# Designing a minibinder against an Akkermansiaceae Cgcaxxgcc motif protein

The target is a Cgcaxxgcc motif protein from Akkermansiaceae, possibly a single domain of it. Its site is mostly helical and rich in alanine, with aromatic and polar side chains alongside.

Target sequence: MTYPERALDFFHQGYNCAQSVLAAFADDLELTVPAALKLSSGFGAGIGRMRGVCGAFSALAMVAGFVRGNTTPDLDDKEAIFSLIRSLAAEFEQAHGSLICRDLLHLGNDVQESARPQARTAAYYASRPCEACIAFCAARGEQLLNRTAY

Starting binder, 92 residues: RRDDDDDDDDRLRRYYTRKAEEARDAIRERLRRADEDDEPHLYYIIYIMASAIRALRMAEDGDEAREVYEIAAEMFDAALRRFREYRRRRRR

Modelled complex:
Amino acid sequence: MTYPERALDFFHQGYNCAQSVLAAFADDLELTVPAALKLSSGFGAGIGRMRGVCGAFSALAMVAGFVRGNTTPDLDDKEAIFSLIRSLAAEFEQAHGSLICRDLLHLGNDVQESARPQARTAAYYASRPCEACIAFCAARGEQLLNRTAY
Amino acid sequence: RRDDDDDDDDRLRRYYTRKAEEARDAIRERLRRADEDDEPHLYYIIYIMASAIRALRMAEDGDEAREVYEIAAEMFDAALRRFREYRRRRRR
Repeated sequence: MTYPERALDFFHQGYNCAQSVLAAFADDLELTVPAALKLSSGFGAGIGRMRGVCGAFSALAMVAGFVRGNTTPDLDDKEAIFSLIRSLAAEFEQAHGSLICRDLLHLGNDVQESARPQARTAAYYASRPCEACIAFCAARGEQLLNRTAY
Repeated sequence: RRDDDDDDDDRLRRYYTRKAEEARDAIRERLRRADEDDEPHLYYIIYIMASAIRALRMAEDGDEAREVYEIAAEMFDAALRRFREYRRRRRR
């Protein structure tokens, strides 16, 4: 099963987009699946349904941090991980048009959101690019892992 | 006549599912030969139609099936245009 297939399998069980991506990498990140699910849980729906940064992208950023993140406060090391994240964001925006959940879902600026999640209906899936975003982020995360194998 | 409207709805759901599967499979074929830079973009495009196929299974009637497919097709076409533009810029 490919990483995109693993991630989408989590999503179809009802987990949010951040949980779906991060849980697909749990073993690679030295986490149990429950730990990965807990850690990522708040990042769904653009962080707690506030419709900010895409949860799938947030999880990709966590994978990138595990692979390349700084373990010192050195400025060059901090710059290196920030440069990587900015590159991944540019790639994501090229594929999807935005990093922002509200934009990706075409929600108006005046739409009120609550913490209550939506049911997974035909209308839910038909109107949303979430599965495509998850698939992109899982595929890209796999490439980050494979580059370290050089 | 038995439930002809139900039979027509089933036929429309199958028709749009087949169209979505054909579009998805065409991109899957490209993925088989894709370089590393293209792969995430092709997965994105594939899963627009994979999502549509799932939604089509849940569609209540033929009108909903058509609407689901038309939304997905617009997203699919837009994603293909962005992917072609991405590739063109990268090769320059």

The binder's helix 2 runs from target Gln143, across Phe136 and Ala132, to His12 and Tyr125. Its helix 3 reaches target Ala126 at one end and Gln94 at the other.

All structures and outcomes here come from computation, not measurement. Each step is compared with the working design, the best one so far.

## Helix 2 and its flanking contacts

Step 1 changes binder Glu36 to Asp, and the design is predicted to bind more tightly. The shorter residue, early in helix 2, keeps its backbone hydrogen bond to target Gln143 but no longer rests against it. Elsewhere, binder Tyr44 gains a hydrogen bond to target His96, while binder Ser51 loses those to target Tyr125 and Glu131. These mixed shifts leave the cause unclear. Asp36 is kept.

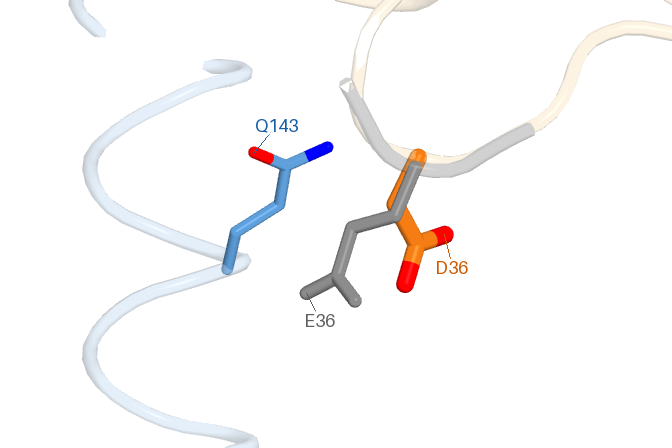
Binder Glu36 to Asp beside target Gln143, with the old side chain gray, the new one orange and the target's residues blue. Throughout, dashed lines are the polar contacts of just the one model drawn; a bond that most other predictions lack is treated as absent in the text.

Step 2 changes binder Pro40 to Val, Glu67 to Asp and Arg89 to Val; predicted binding is far weaker. In the working design, Pro40 nestles against target Phe136, Ala139, Arg140 and Gln143, Glu67 meets target Ala123, and Arg89 hydrogen-bonds to target Gln94. The variant cannot be placed reliably and is dropped. Proline's compact ring may suit its patch, but its effect is not isolated.

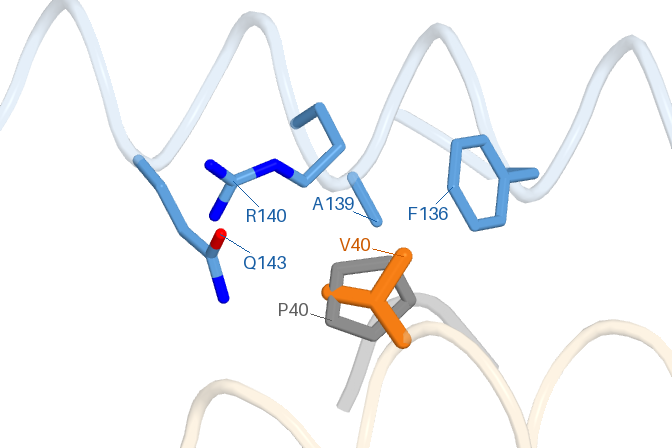
Binder Pro40 to Val with target Phe136, Ala139, Arg140 and Gln143.

In step 3, binder Tyr47 to Val and Glu64 to Gln give a design predicted to bind much more weakly. Tyr47 covers target Leu8, Ala132 and Ala135, and Glu64 hydrogen-bonds to the backbone of target Ala122. Valine may be too short to span the nonpolar patch, although no dependable structure confirms this. Neither change stays.

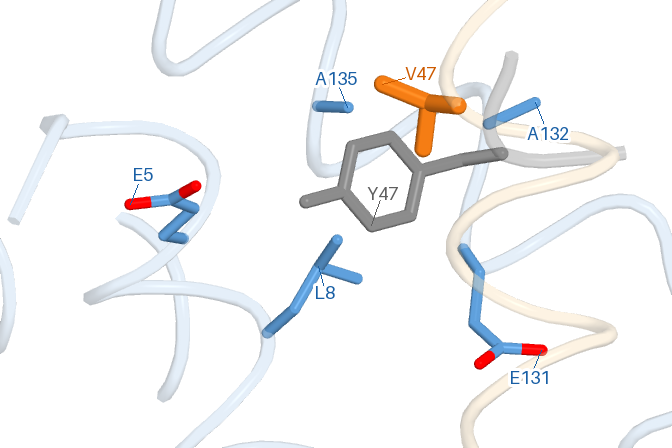
Binder Tyr47 to Val near target Leu8, Ala132 and Ala135.

Step 4 combines binder Pro40 to Tyr, His41 to Met and Glu64 to Ile, and is predicted to bind far more weakly. His41 lies against target Gln94, Ala95 and Phe136, but where the variant sits is uncertain, and it is discarded. Pro40 and Glu64 each feature in another large loss, again alongside other changes.

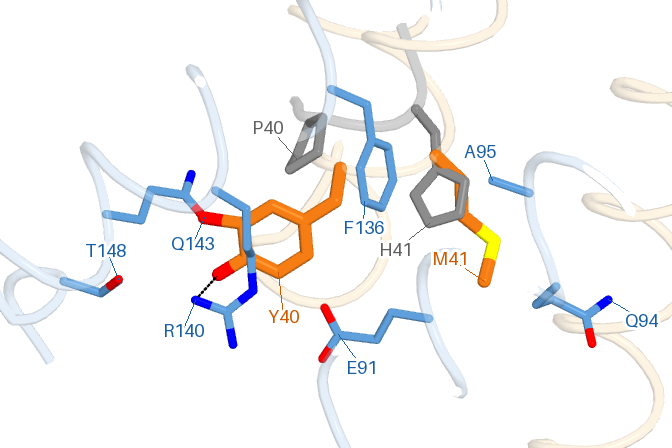
Binder Pro40 to Tyr and His41 to Met near target Gln94, Ala95, Phe136 and Arg140.

With binder Met58 to Glu, Ile71 to Phe and Tyr86 to Arg, step 5 is expected to bind much more weakly. The original residues graze target Ala122 and touch target Ser127 and Gln94, respectively. Added charge or bulk could disturb these contacts, but the variant has no trustworthy placement. The working design stands.

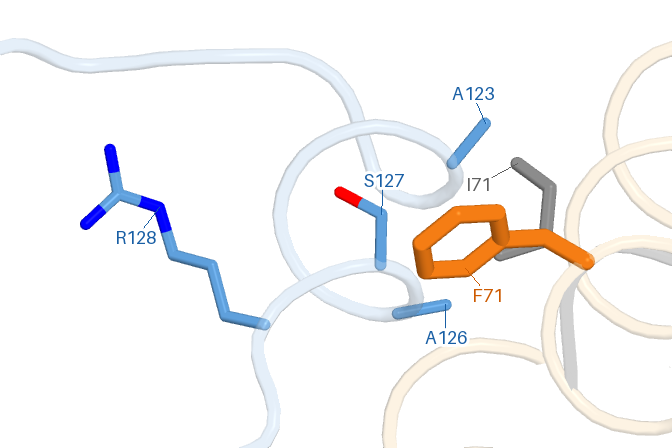
Binder Ile71 to Phe, overlaid on the earlier design's pose, near target Ala126 and Ser127.

Step 6 changes binder Asp36 to Lys and is predicted to bind far more weakly. The backbone hydrogen bond to target Gln143 survives, while binder Tyr44 loses its bond to target His96 and binder Ser51 regains its earlier bonds. Positive charge may be unwelcome here, though the local contact does not show why. Asp36 remains.

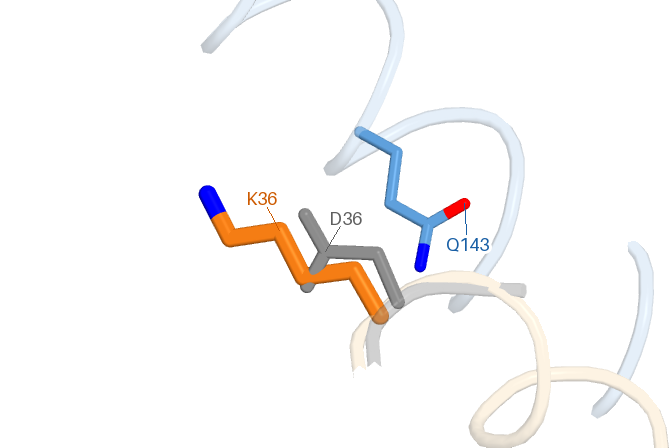
Binder Asp36 to Lys beside target Gln143.

Step 7 tries binder His41 to Glu, Ser51 to Gln and Ile71 to Tyr; modelled binding is much weaker. No reliable arrangement emerges, and all are dropped. A carboxylate may fit poorly against target Ala95 and Phe136, or glutamine may crowd target Glu131, which the small Ser51 touches.

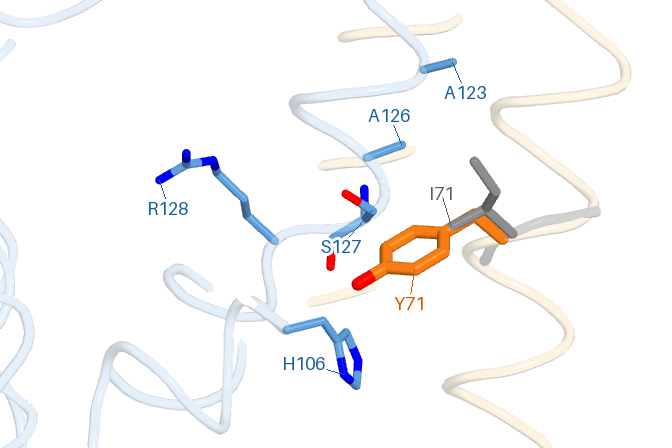
Binder Ile71 to Tyr, overlaid on the earlier design's pose, near target Ala126, Ser127 and Arg128.

## The faces around target Phe136 and Ala126

Step 8 changes binder His41 to Phe, which is predicted to bind more tightly. The new ring meets the same target residues, Gln94, Ala95 and Phe136, while distant contacts with target Ala122 are lost. A less polar ring probably suits the alanine methyl group and the neighbouring aromatic ring better. Phe41 joins the working design.

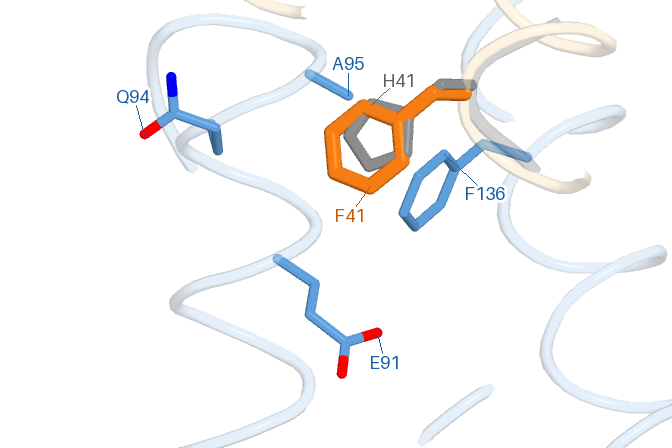
Binder His41 to Phe with target Gln94, Ala95 and Phe136.

Step 9 brings binder Tyr44 to Ala, Ala50 to Glu and Met75 to Arg, and predicted binding tightens. Ala44 still touches target Ala132 and Phe136 but gives up Ala95, His96 and Cys133. Glu50 skims target Glu131. On helix 3, Arg75 trades methionine's contact with target Pro129 for one with Ser127 and a hydrogen bond to the Ala126 backbone. That bond or reduced crowding at position 44 may help, but the effects cannot be separated. All three carry forward.

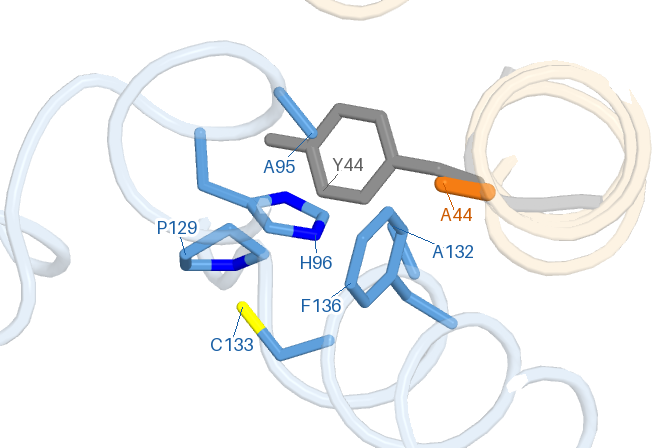
Binder Tyr44 to Ala among target Ala95, His96, Ala132, Cys133 and Phe136.

In step 10, binder Glu39 to Val and Val68 to Phe yield a design expected to bind more tightly. Position 39 loses its hydrogen bond to target Gln143. Phe68 spreads over target Ala122, Ala123 and Ala126, where valine reaches only Ala126. A broad ring plausibly covers these small side chains better, though Val39 may also contribute. Both are kept.

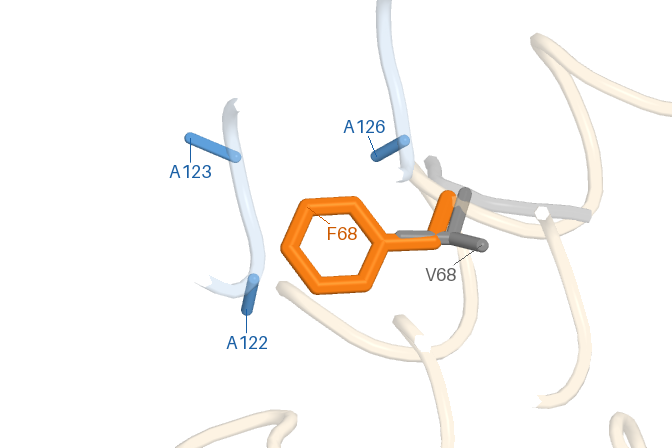
Binder Val68 to Phe against target Ala122, Ala123 and Ala126.

## The rim of the site

Step 11 changes binder Asp3 to Arg, Ala78 to Glu and Tyr86 to Phe, leaving predicted binding about the same. Positions 3 and 78 make no lasting target contact before or after. Phe86 leans on target Gln94 as tyrosine does, suggesting that the hydroxyl matters little. None is adopted.

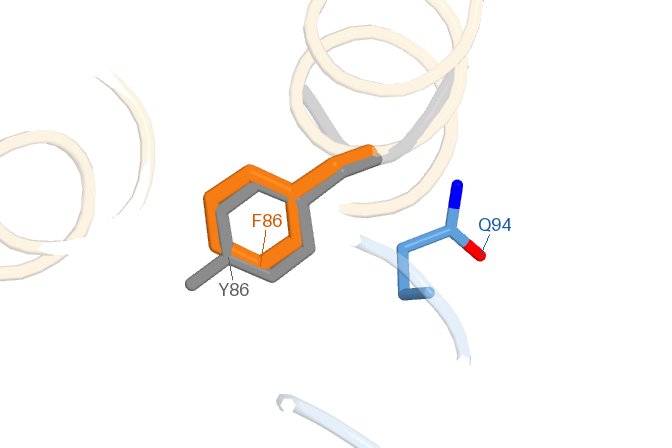
Binder Tyr86 to Phe beside target Gln94.

Step 12, with binder Glu50 to Asp, Arg82 to His and Tyr86 to Met, is predicted to bind far more weakly. Asp50 loses the light contact with target Glu131, and binder Tyr47 and Ser51 also lose interactions there. His82 and Met86 still meet target Gln94, but His82 lacks arginine's contact with target His96. Shorter reach may be responsible. The changes are discarded.

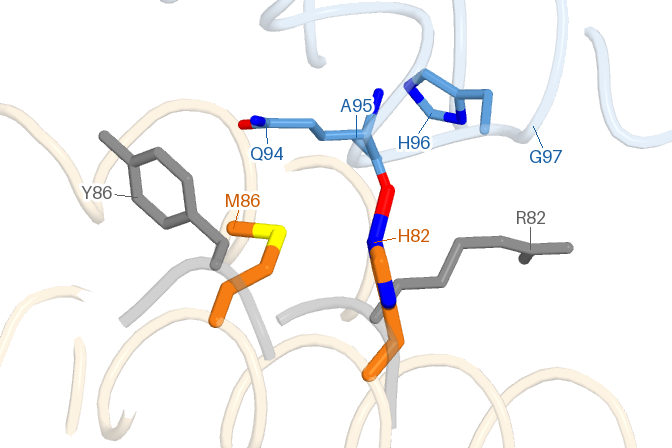
Binder Arg82 to His and Tyr86 to Met near target Gln94, Ala95 and His96.

Step 13 changes binder Asp35 to Glu and Asp36 to Glu; computed binding is essentially unchanged. Loop position 35 has no persistent target contact. Glu36 adds packing against target Gln143 and a salt bridge to target Arg147, with no net benefit. That nearby arginine might explain why either acid fares better than lysine. Both aspartates stay.

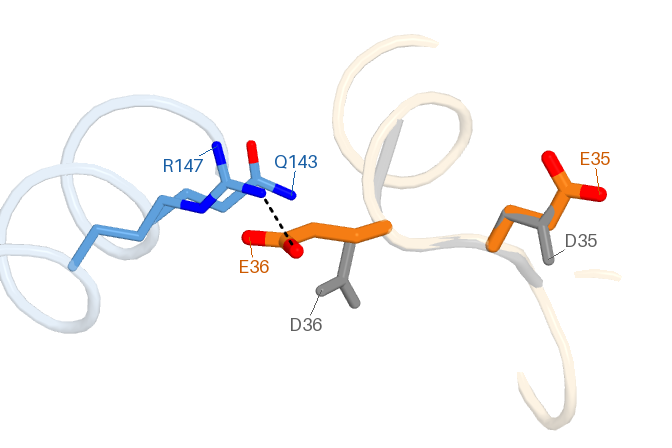
Binder Asp36 to Glu and Asp35 to Glu with target Gln143 and Arg147.

Binder Ala72 to Ser, in step 14, is predicted to bind about as tightly as the working design. Alanine makes no regular target contact from this helix 3 position, and serine only brushes target Ala126, apparently too lightly to matter. Ala72 stays.

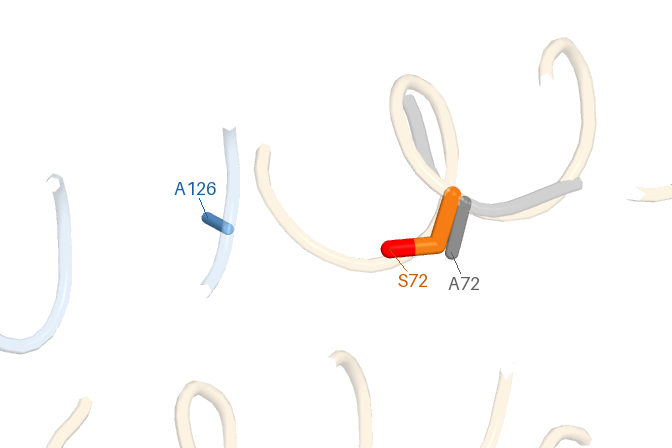
Binder Ala72 to Ser beside target Ala126.

Step 15 changes binder Asp37 to Pro, Ile48 to Thr and Ala65 to Ile, and the result is predicted to bind more tightly. Pro37 makes a new contact with target Tyr150, and binder Asp36 now reaches target Thr148 and Tyr150. Position 48 still grazes target Ala132, and position 65 remains outside the interface. Proline often fits near the start of a helix and stacks well on aromatic rings, making it a plausible but unproven cause. All three are retained.

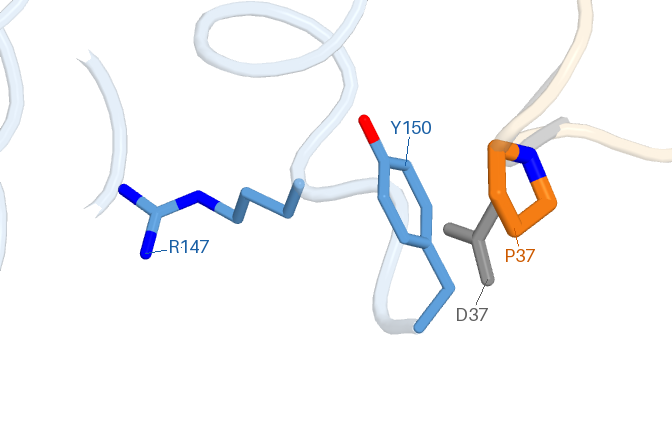
Binder Asp37 to Pro near target Arg147 and Tyr150.

Step 16 introduces binder Tyr43 to His, Arg54 to Val and Ile71 to Tyr; the design is expected to bind more weakly. His43 keeps the contacts with target Pro4, Ala135 and Ala139, and Tyr71 adds a hydrogen bond to the backbone of target Ser127. Val54, however, loses arginine's hydrogen bond to target His12 and its packing against His12 and Tyr125, which may outweigh that addition. None is kept.

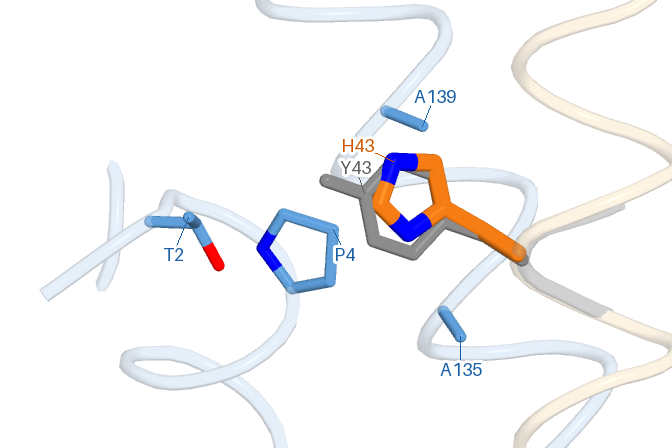
Binder Tyr43 to His with target Pro4, Ala135 and Ala139.

## The whole interface

The best design comes from step 15 and is predicted to bind far more tightly than the start, with a confidently modelled interface. It carries Asp36, Pro37, Val39, Phe41, Ala44, Thr48, Glu50, Ile65, Phe68 and Arg75.

Final binder: RRDDDDDDDDRLRRYYTRKAEEARDAIRERLRRADDPDVPFLYAIIYTMESAIRALRMAEDGDEIREFYEIAAERFDAALRRFREYRRRRRR

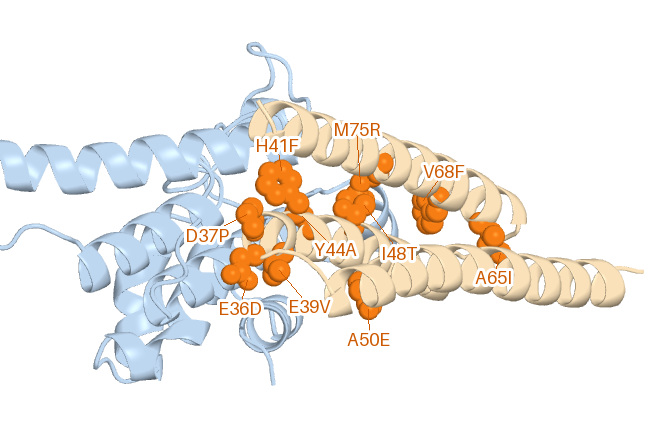
The final complex, with the target pale blue, the binder pale orange and side chains that differ from the start as orange spheres.

The predictions favor a largely nonpolar helix 2 face, with binder Pro40, Phe41, Tyr43, Ala44 and Tyr47 covering target Phe136 and the surrounding alanines. Single changes support Phe41 and an acid, Asp, at position 36. Grouped changes suggest an aromatic ring at binder position 68, Pro37 against target Tyr150, and long arginines at 54, 75 and 82 reaching target His12, the Ala126 backbone and His96, respectively.

The predictions disfavor lysine at binder position 36 and, less certainly, replacing Pro40 or shortening Tyr47, Arg54 or Arg82. An added hydrogen bond or salt bridge does not by itself ensure tighter predicted binding.